# Nanobody edits at the strands and C-terminal segment of Sm D2

The site considered here poses a mixed chemical problem. Its β-strands present hydrophobic side chains among lysines and arginines, then lead into a proline-containing segment near the C-terminus. A binder has to cover the nonpolar patches while accommodating the charges and amides beside them. The target is small nuclear ribonucleoprotein Sm D2 from Neoptera, and the binder is a nanobody (VHH).

Target sequence: MALTKPKSEMSSEELQAREEEEFNTGPLSVLTHSVKNNTQVLINCRNNKKLLGRVKAFDRHCNMVLENVKEMWTEEPRPGKGKKKSKPVNKDRFIPKMFLRGDSVVLVVRNPINPSSK

Starting nanobody: QVQLVESGGGLVQAGGTLKLSCAASGSISDILITAWYRQAPGKQRELVASINVFGTPQYADSVKGRFTISKDNAENTLYLRMNSLKPEDTAVYYCKATLERRRRAYNYWGQGTQVTVSS

Folding the sequences together gives this model.
């Protein structure tokens, strides 16, 4: 554990500043960026679905509220059969708003929306 | 590993057209995002265009309406069609791919291809 000051010894302002720094610079910063800039993230989930959406809110456990979500997955025409047949089909659907449990998240990357950064 | 090889660069007159290609080979798995960047001498590398696994293209404001990004998933090839080229488009153009492997994101870059636009 790096140098830490107990939370009980911190002022309200110190606690808020520490949490903000962790969300801005730590492993969750990709989500902070999405919330602050209203940008999309691409999320790989454990059930082989991919999500493209905007993070409305999140917590330290990667639980997320997402908006304007496009969900994509691949379906096999005949699941579980070893026969050579037709190709898998890509499917998608639109979800206006959803909650995503953090334990379903495999990977989050930013969609590079800002090609003209100032 | 993964190799990205750009091609299609060259010298062209202002107002001209070029089509860049980026062929990906090697241990290719779940490609999430592919993009074109460029770097002019003395400048930082900048994002030009990107396309994600959903097929959503994005463009820098300086190239909107002139450049078109596309991909051929069967050939693992990324394209950039550049119309109405200007001298300020002169740069080395780089291909970038972001892949997921074993629950991690990996970024790969090509070696670059030179585009020179004369007035």
């Amino acid at each position: 554990m790096a140098l830490t000051k107990p939370k009980s010894e911190m002022s309200s302002e110190e606690l808020q500043a520490r949490e903000e720094e962790e969300f801005n610079t730590g492993p969750l910063s990709v989500l902070t960026h999405s919330v602050k800039n209203n940008t999309q993230v691409l999320i790989n989930c454990r059930n082989n679905k991919k999500l493209l959406g905007r993070v409305k809110a999140f917590d330290r456990h990667c639980n997320m509220v997402l908006e304007n979500v496009k969900e994509m997955w691949t379906e096999e025409p005949r699941p579980g059969k070893g026969k050579k047949k037709s190709k898998p089909v890509n499917k998608d659907r639109f979800i206006p708003k959803m909650f995503l449990r953090g334990d379903s998240v495999v990977l989050v990357v930013r969609n590079p929306i800002n090609p003209s950064s100032k | 590993q993964v190799q990205l090889v750009e091609s299609g660069g060259g010298l062209v007159q202002a107002g001209g057209t070029l089509k860049l290609s980026c062929a990906a080979s090697g241990s290719i798995s779940d490609i999430l995002i592919t993009a074109w960047y460029r770097q002019a001498p003395g400048k930082q590398r900048e994002l030009v265009a990107s396309i994600n696994v959903f097929g959503t293209p994005q463009y820098a404001d300086s190239v909107k309406g002139r450049f078109t990004i596309s991909k051929d998933n069967a050939e693992n090839t990324l394209y950039l069609r550049m119309n109405s080229l200007k001298p300020e488009d002169t740069a080395v153009y780089y291909c970038k791919a972001t892949l997921e492997r074993r629950r991690r994101a990996y970024n790969y870059w090509g070696q670059g291809t030179q585009v020179t636009v004369s007035s």

Every structure and binding effect described here is a computational prediction, not a measurement. Residues are numbered sequentially along each chain, without an antibody numbering scheme. Each trial edits the best design so far, called the template, and is compared with it.

## The edges of the strand surface

Trial 1 makes L32I in CDR1, where the binder's Leu32 packs against the target's Leu42 and Lys50. When L32I is modeled, the complex is strongly destabilized, and the template stays. No reliable pose emerges. The two side chains are isomers, so shape is the likely issue: isoleucine branches closer to the backbone and may fit this gap poorly.

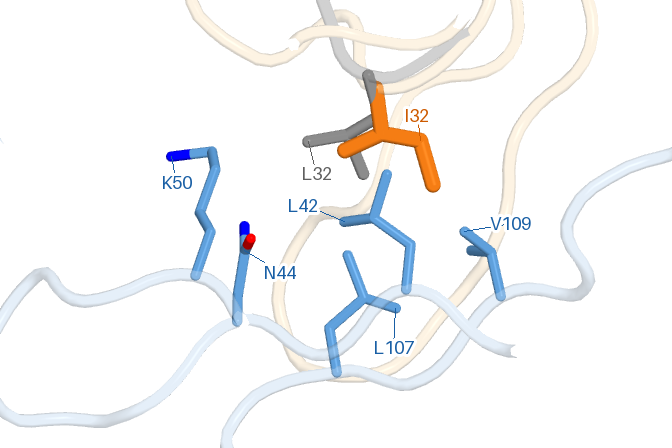
L32I laid onto the template's pose near target Leu42 and Lys50, with the old side chain gray, the new one orange and target residues blue. These views use one predicted model apiece and draw its polar contacts as dashes; a bond that most other predictions lack is treated as absent in the text.

Trial 2 combines Y59F+R103H. The binder's Tyr59, in CDR2, has no steady target contact, while its Arg103, in CDR3, rests on target Val106 close to the similarly charged Arg46. When both edits are applied, contact with the target should strengthen, and both enter the template. His103 keeps the Val106 contact, and Phe59 grazes target Ile113. Replacing arginine with a mostly neutral ring plausibly relieves repulsion, although the two edits' contributions cannot be separated.

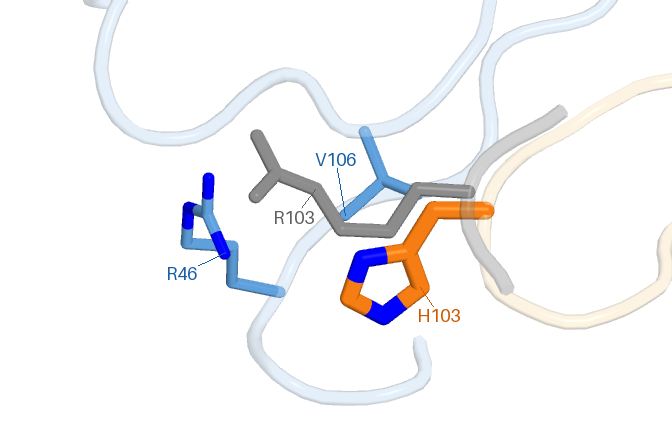
R103H beside target Arg46 and Val106.

## CDR1 and CDR2 across the middle of the site

Trial 3 makes I33F+F54D. In the binder, Ile33 of CDR1 lies against target Pro112, and Phe54 of CDR2 spreads over target Leu42, Lys50, Leu51, Leu52, Lys70, Glu71 and Met72. Owing to this pair, the complex is predicted to weaken greatly, and neither edit is kept. The variant cannot be placed with confidence. Aspartate probably cannot replace a ring that covers so much nonpolar surface, and the bulkier Phe33 may crowd the proline.

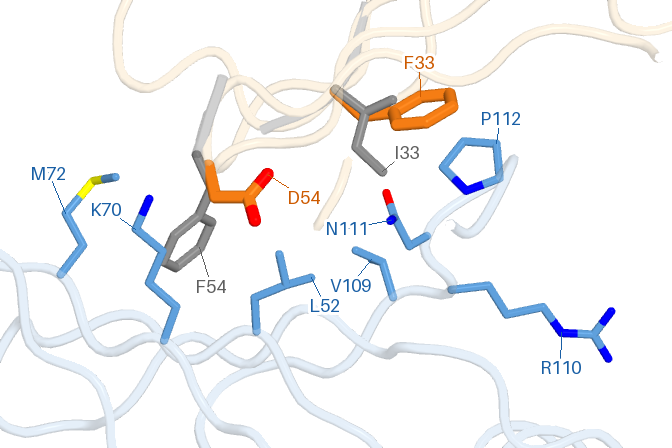
I33F+F54D laid onto the template's pose near target Leu52, Lys70, Met72 and Pro112.

Trial 4 makes V53Y+F54E, changing the binder's Val53, which touches target Met72, and the broadly packed Phe54 next to it. The calculations indicate that the pair strongly disfavors complex formation, so it is dropped. The binding geometry is uncertain. Although target lysines are nearby, glutamate might pay a high price for shedding water against leucine and methionine. Tyrosine could also be too large for position 53.

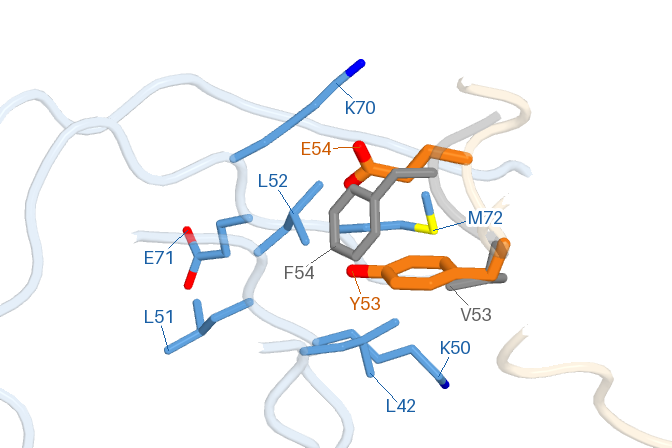
V53Y+F54E overlaid on the template's pose beside target Lys50, Leu52, Lys70 and Met72.

Trial 5 makes I33V+S50K. Binder Ile33 contacts target Pro112, and binder Ser50, in CDR2, lightly brushes Pro112 and Ile113. When the pair is modeled, the complex is greatly destabilized, leaving the template unchanged. No dependable arrangement is found. Valine may cover the proline less fully, while lysine brings length and charge to a nonpolar spot that may have room for neither.

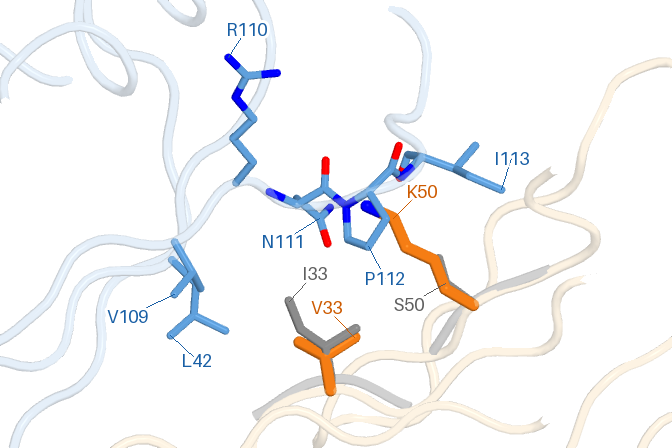
I33V+S50K superposed on the template's pose near target Pro112 and Ile113.

Trial 6 makes I33V+H103R, at the binder residues resting on target Pro112 and Val106, respectively. When these edits are applied, contact should weaken sharply, and they are not retained. Both contacts survive, but Arg103 again approaches target Arg46. Binder Leu32 gains packing on target Val109, binder Glu100 gains a hydrogen bond to target Asn44, and binder Ala105 loses target Leu107. Renewed repulsion is a plausible cause, though the smaller valine may contribute. Additional contacts need not mean a better predicted complex.

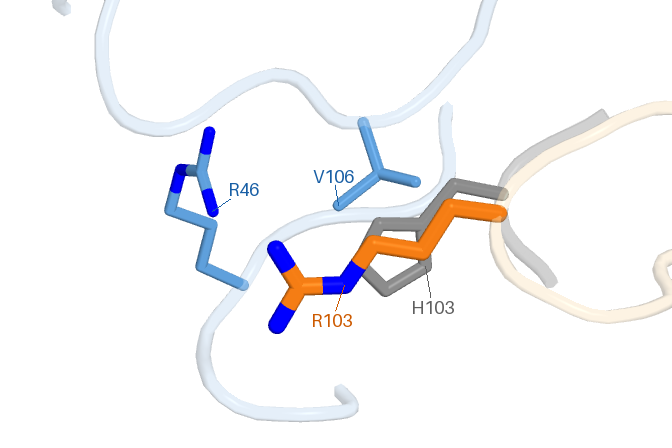
H103R beside target Arg46 and Val106.

Trial 7 makes N52H+F54L in CDR2. Binder Asn52 hydrogen-bonds to target Asn111, and Phe54 covers the patch around target Leu52 and Met72. Owing to these edits, the complex is expected to weaken severely, and both are discarded. The model settles on no credible pose. Histidine may miss the geometry of the amide's hydrogen bond, and leucine, though hydrophobic, lacks phenylalanine's broad, flat face.

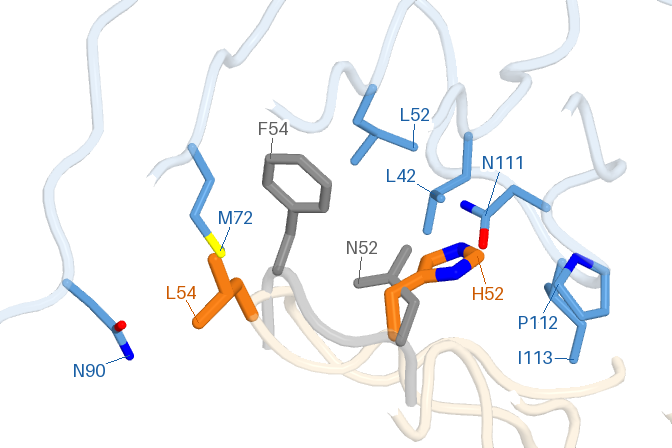
N52H+F54L laid onto the template's pose near target Leu52, Met72 and Asn111.

Trial 8 makes F54L+H103L, placing leucine at the same patch and at the binder's contact with target Val106. The calculations indicate that this combination heavily disfavors the complex, and the template stands. Its placement is again unresolved. Aspartate, glutamate and leucine at position 54 all accompany large predicted losses, suggesting a need for the aromatic ring, but each comes with a second edit.

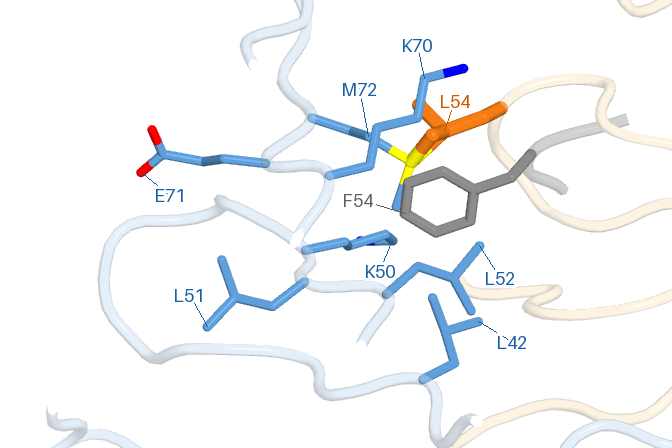
F54L among target Leu42, Lys50, Leu52, Lys70 and Met72.

## The C-terminal segment and the neighboring strands

Trial 9 makes Q58I in CDR2, where binder Gln58 lies against target Ile113 and Pro115. When Q58I is modeled, the complex is stabilized, and the edit joins Y59F+R103H in the template. Ile58 packs on target Ile113 and Asn114. The binder's Phe59 backbone and Asp61 gain hydrogen bonds to Asn114, and its Ala60 meets Pro115, while its framework Leu47 loses Pro112 and Ile113. A nonpolar partner probably suits Ile113 better than an amide does, and may seat the segment where these hydrogen bonds can form.

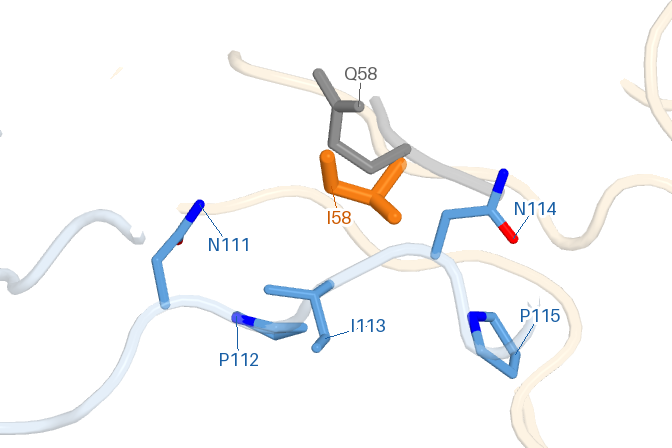
Q58I alongside target Ile113, Asn114 and Pro115.

Trial 10 makes L32I on the updated template, where binder Leu32 still contacts target Leu42 and Lys50. When the edit is applied, contact should weaken markedly, and leucine is retained. As in trial 1, there is no trustworthy pose. The same result from a lone edit in two backgrounds supports a preference for leucine's shape.

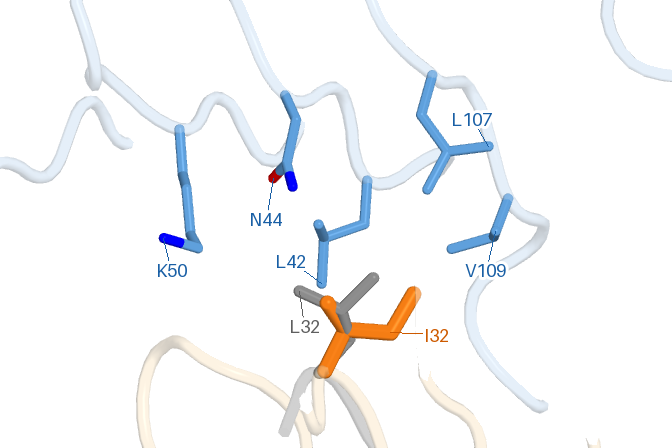
L32I overlaid on the template's pose near target Leu42, Lys50 and Val109.

Trial 11 makes H103R+A105S in CDR3. Binder His103 and Ala105 sit against target Val106 and Leu107, respectively. Owing to the pair, the predicted complex weakens greatly, and the template is kept. The variant has no well-defined position on the target. Arginine may restore the repulsion from target Arg46, while serine puts a hydroxyl where a methyl group met leucine.

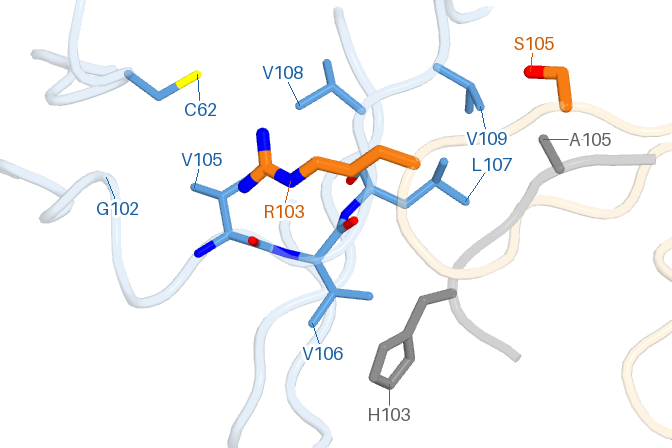
H103R+A105S laid onto the template's pose near target Val106 and Leu107.

Trial 12 makes I33M+H103F, altering the binder's contacts with target Pro112 and Val106. The calculations indicate that complex formation is strongly disfavored, so neither edit goes forward. No convincing pose results, and the known contacts do not explain the loss, since both replacements could pack on nonpolar partners. Methionine's flexibility or phenylalanine's greater bulk might matter.

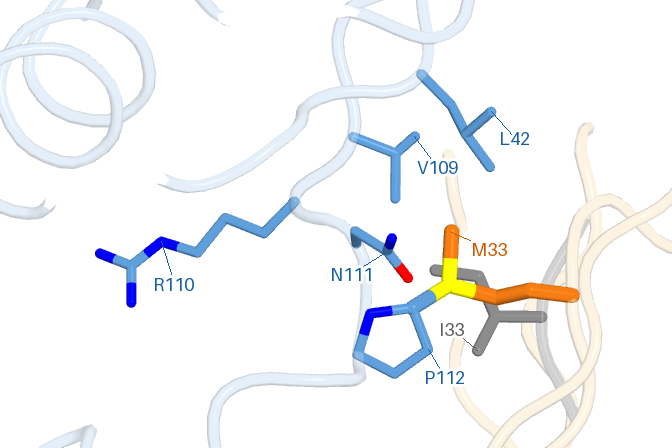
I33M near target Leu42, Val109 and Pro112.

Trial 13 makes N52G, removing the binder side chain at the hydrogen bond to target Asn111. When N52G is modeled, the complex is severely destabilized, and Asn52 stays. The binding mode becomes uncertain. This lone edit shows that the position matters in the predictions, probably through the hydrogen bond, although glycine may also loosen the loop that carries Phe54.

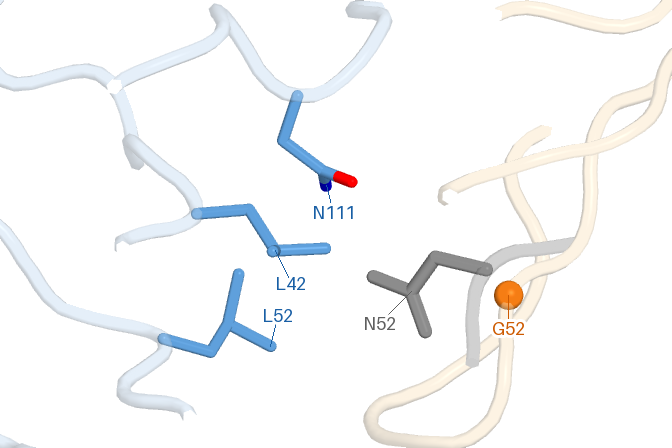
N52G superposed on the template's pose near target Leu42, Leu52 and Asn111.

## The rim of the interface

Trial 14 makes D30N+A105S. Binder Asp30, in CDR1, forms a hydrogen bond with target Asn44 and a salt bridge with target Lys50, while binder Ala105 touches target Leu107. When the pair is applied, contact should weaken greatly, and the template does not change. No pose is well supported. Asparagine can hydrogen-bond but cannot form the salt bridge, a likely cost. Ser105, shared with trial 11, may also be responsible.

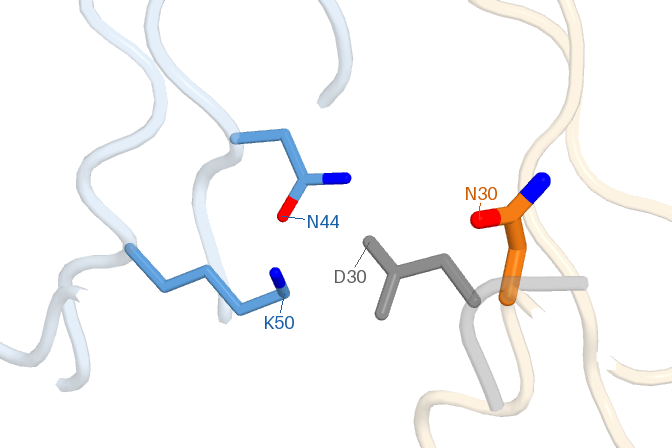
D30N laid onto the template's pose beside target Asn44 and Lys50.

Trial 15 makes H103R+A105E at the CDR3 contacts with target Val106 and Leu107. Owing to these edits, the complex is predicted to weaken sharply, and both are set aside. The variant lacks a reliable pose. Glutamate would bring a charge against leucine, and arginine may again face target Arg46. Every return to Arg103 accompanies a large predicted loss, though none is tested alone.

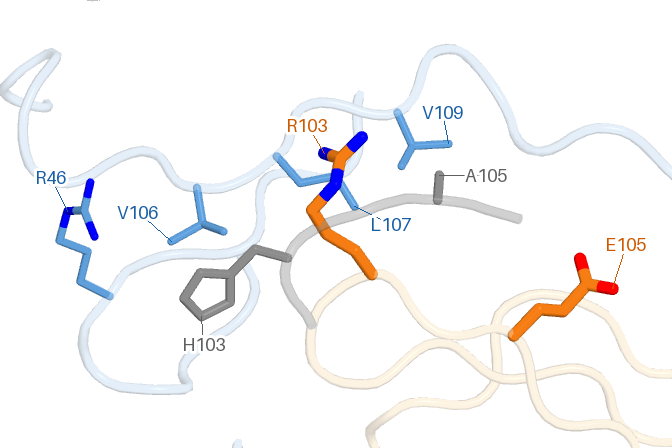
H103R+A105E near target Arg46, Val106 and Leu107.

Trial 16 makes F59A+E100I. The backbone of binder Phe59 hydrogen-bonds to target Asn114, and binder Glu100, in CDR3, packs on target Leu107. The calculations indicate that the pair strongly disfavors binding, so the template remains. The model cannot place it securely. Alanine retains the backbone groups, but losing the ring may disturb their support. Isoleucine, despite being nonpolar, may lack glutamate's reach.

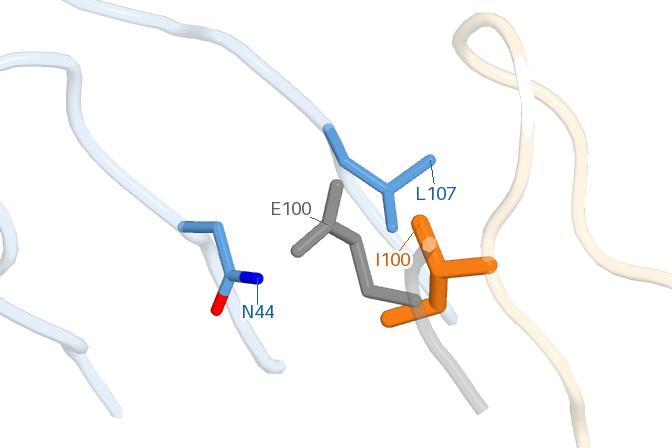
E100I overlaid on the template's pose near target Asn44 and Leu107.

Trial 17 makes N52S+E100Q, changing the binder's hydrogen bond to target Asn111 and its packing on target Leu107. When the pair is modeled, the complex is greatly destabilized, and neither edit is adopted. Its geometry is undetermined. Serine may be too short to reach Asn111, consistent with the other replacements of Asn52. Glutamine preserves glutamate's size, so any cost at position 100 might involve the lost negative charge near this basic surface.

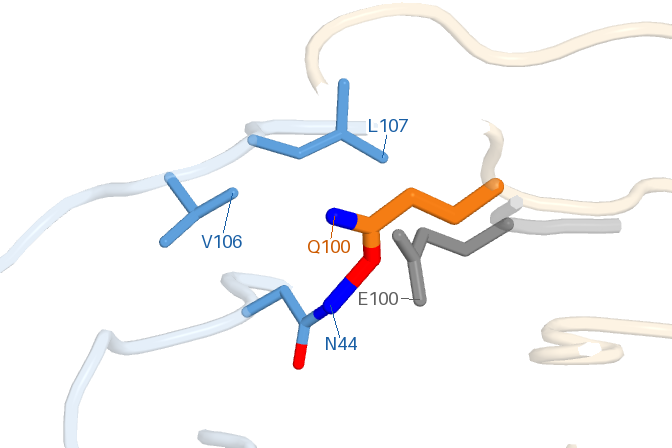
E100Q near target Asn44, Val106 and Leu107.

Trial 18 makes T56Y in CDR2, where binder Thr56 only skims target Leu52. When T56Y is applied, contact should persist at about the same strength, and the template keeps threonine. Tyr56 packs on Leu52 and hydrogen-bonds to target Lys70. Meanwhile, target Leu42 trades its contact with binder Leu32 for one with binder Ile33. The new interactions may be offset by this shift or by the cost of ordering exposed side chains.

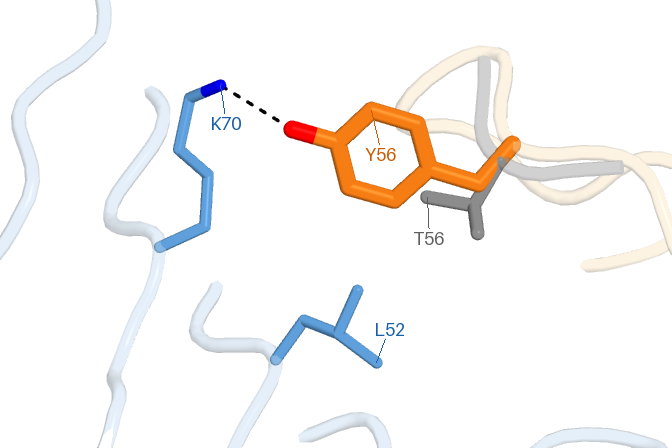
T56Y beside target Leu52 and Lys70.

## What this target asks of a binder

The best design overall carries Q58I+Y59F+R103H. It is predicted to bind far better than the starting nanobody, and its interface is modeled with confidence.

Final nanobody: QVQLVESGGGLVQAGGTLKLSCAASGSISDILITAWYRQAPGKQRELVASINVFGTPIFADSVKGRFTISKDNAENTLYLRMNSLKPEDTAVYYCKATLERRHRAYNYWGQGTQVTVSS

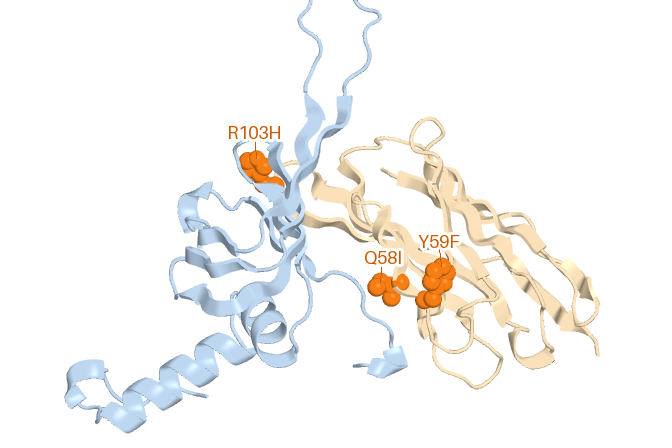
The whole final complex, with the target pale blue, the binder pale orange and side chains that differ from the start as orange spheres.

Edits tested alone give the clearest guidance. The predictions favor leucine over isoleucine at binder position 32, against target Leu42 and Lys50, and asparagine over glycine at 52, facing target Asn111. At 58 they favor nonpolar isoleucine beside target Ile113, with binder residues 59 to 61 engaging target Asn114, Pro115 and Ser116. Position 56 tolerates tyrosine without clear benefit.

Paired edits support more tentative preferences. The predictions favor an aromatic Phe54 over the patch around target Leu52 and Met72, Ile33 on target Pro112, and an acidic Asp30 opposite target Lys50. They also favor keeping Ser50 and Val53 compact and Phe59 aromatic. In CDR3, they favor His103 on target Val106, with Glu100 and a small, nonpolar Ala105 on target Leu107.

The predictions argue against a positive charge near target Arg46, charged or polar groups on the hydrophobic patches, and the loss of the partners for target Asn111 and Lys50. At the closely packed positions, they favor preserving side-chain shape as well as chemical class.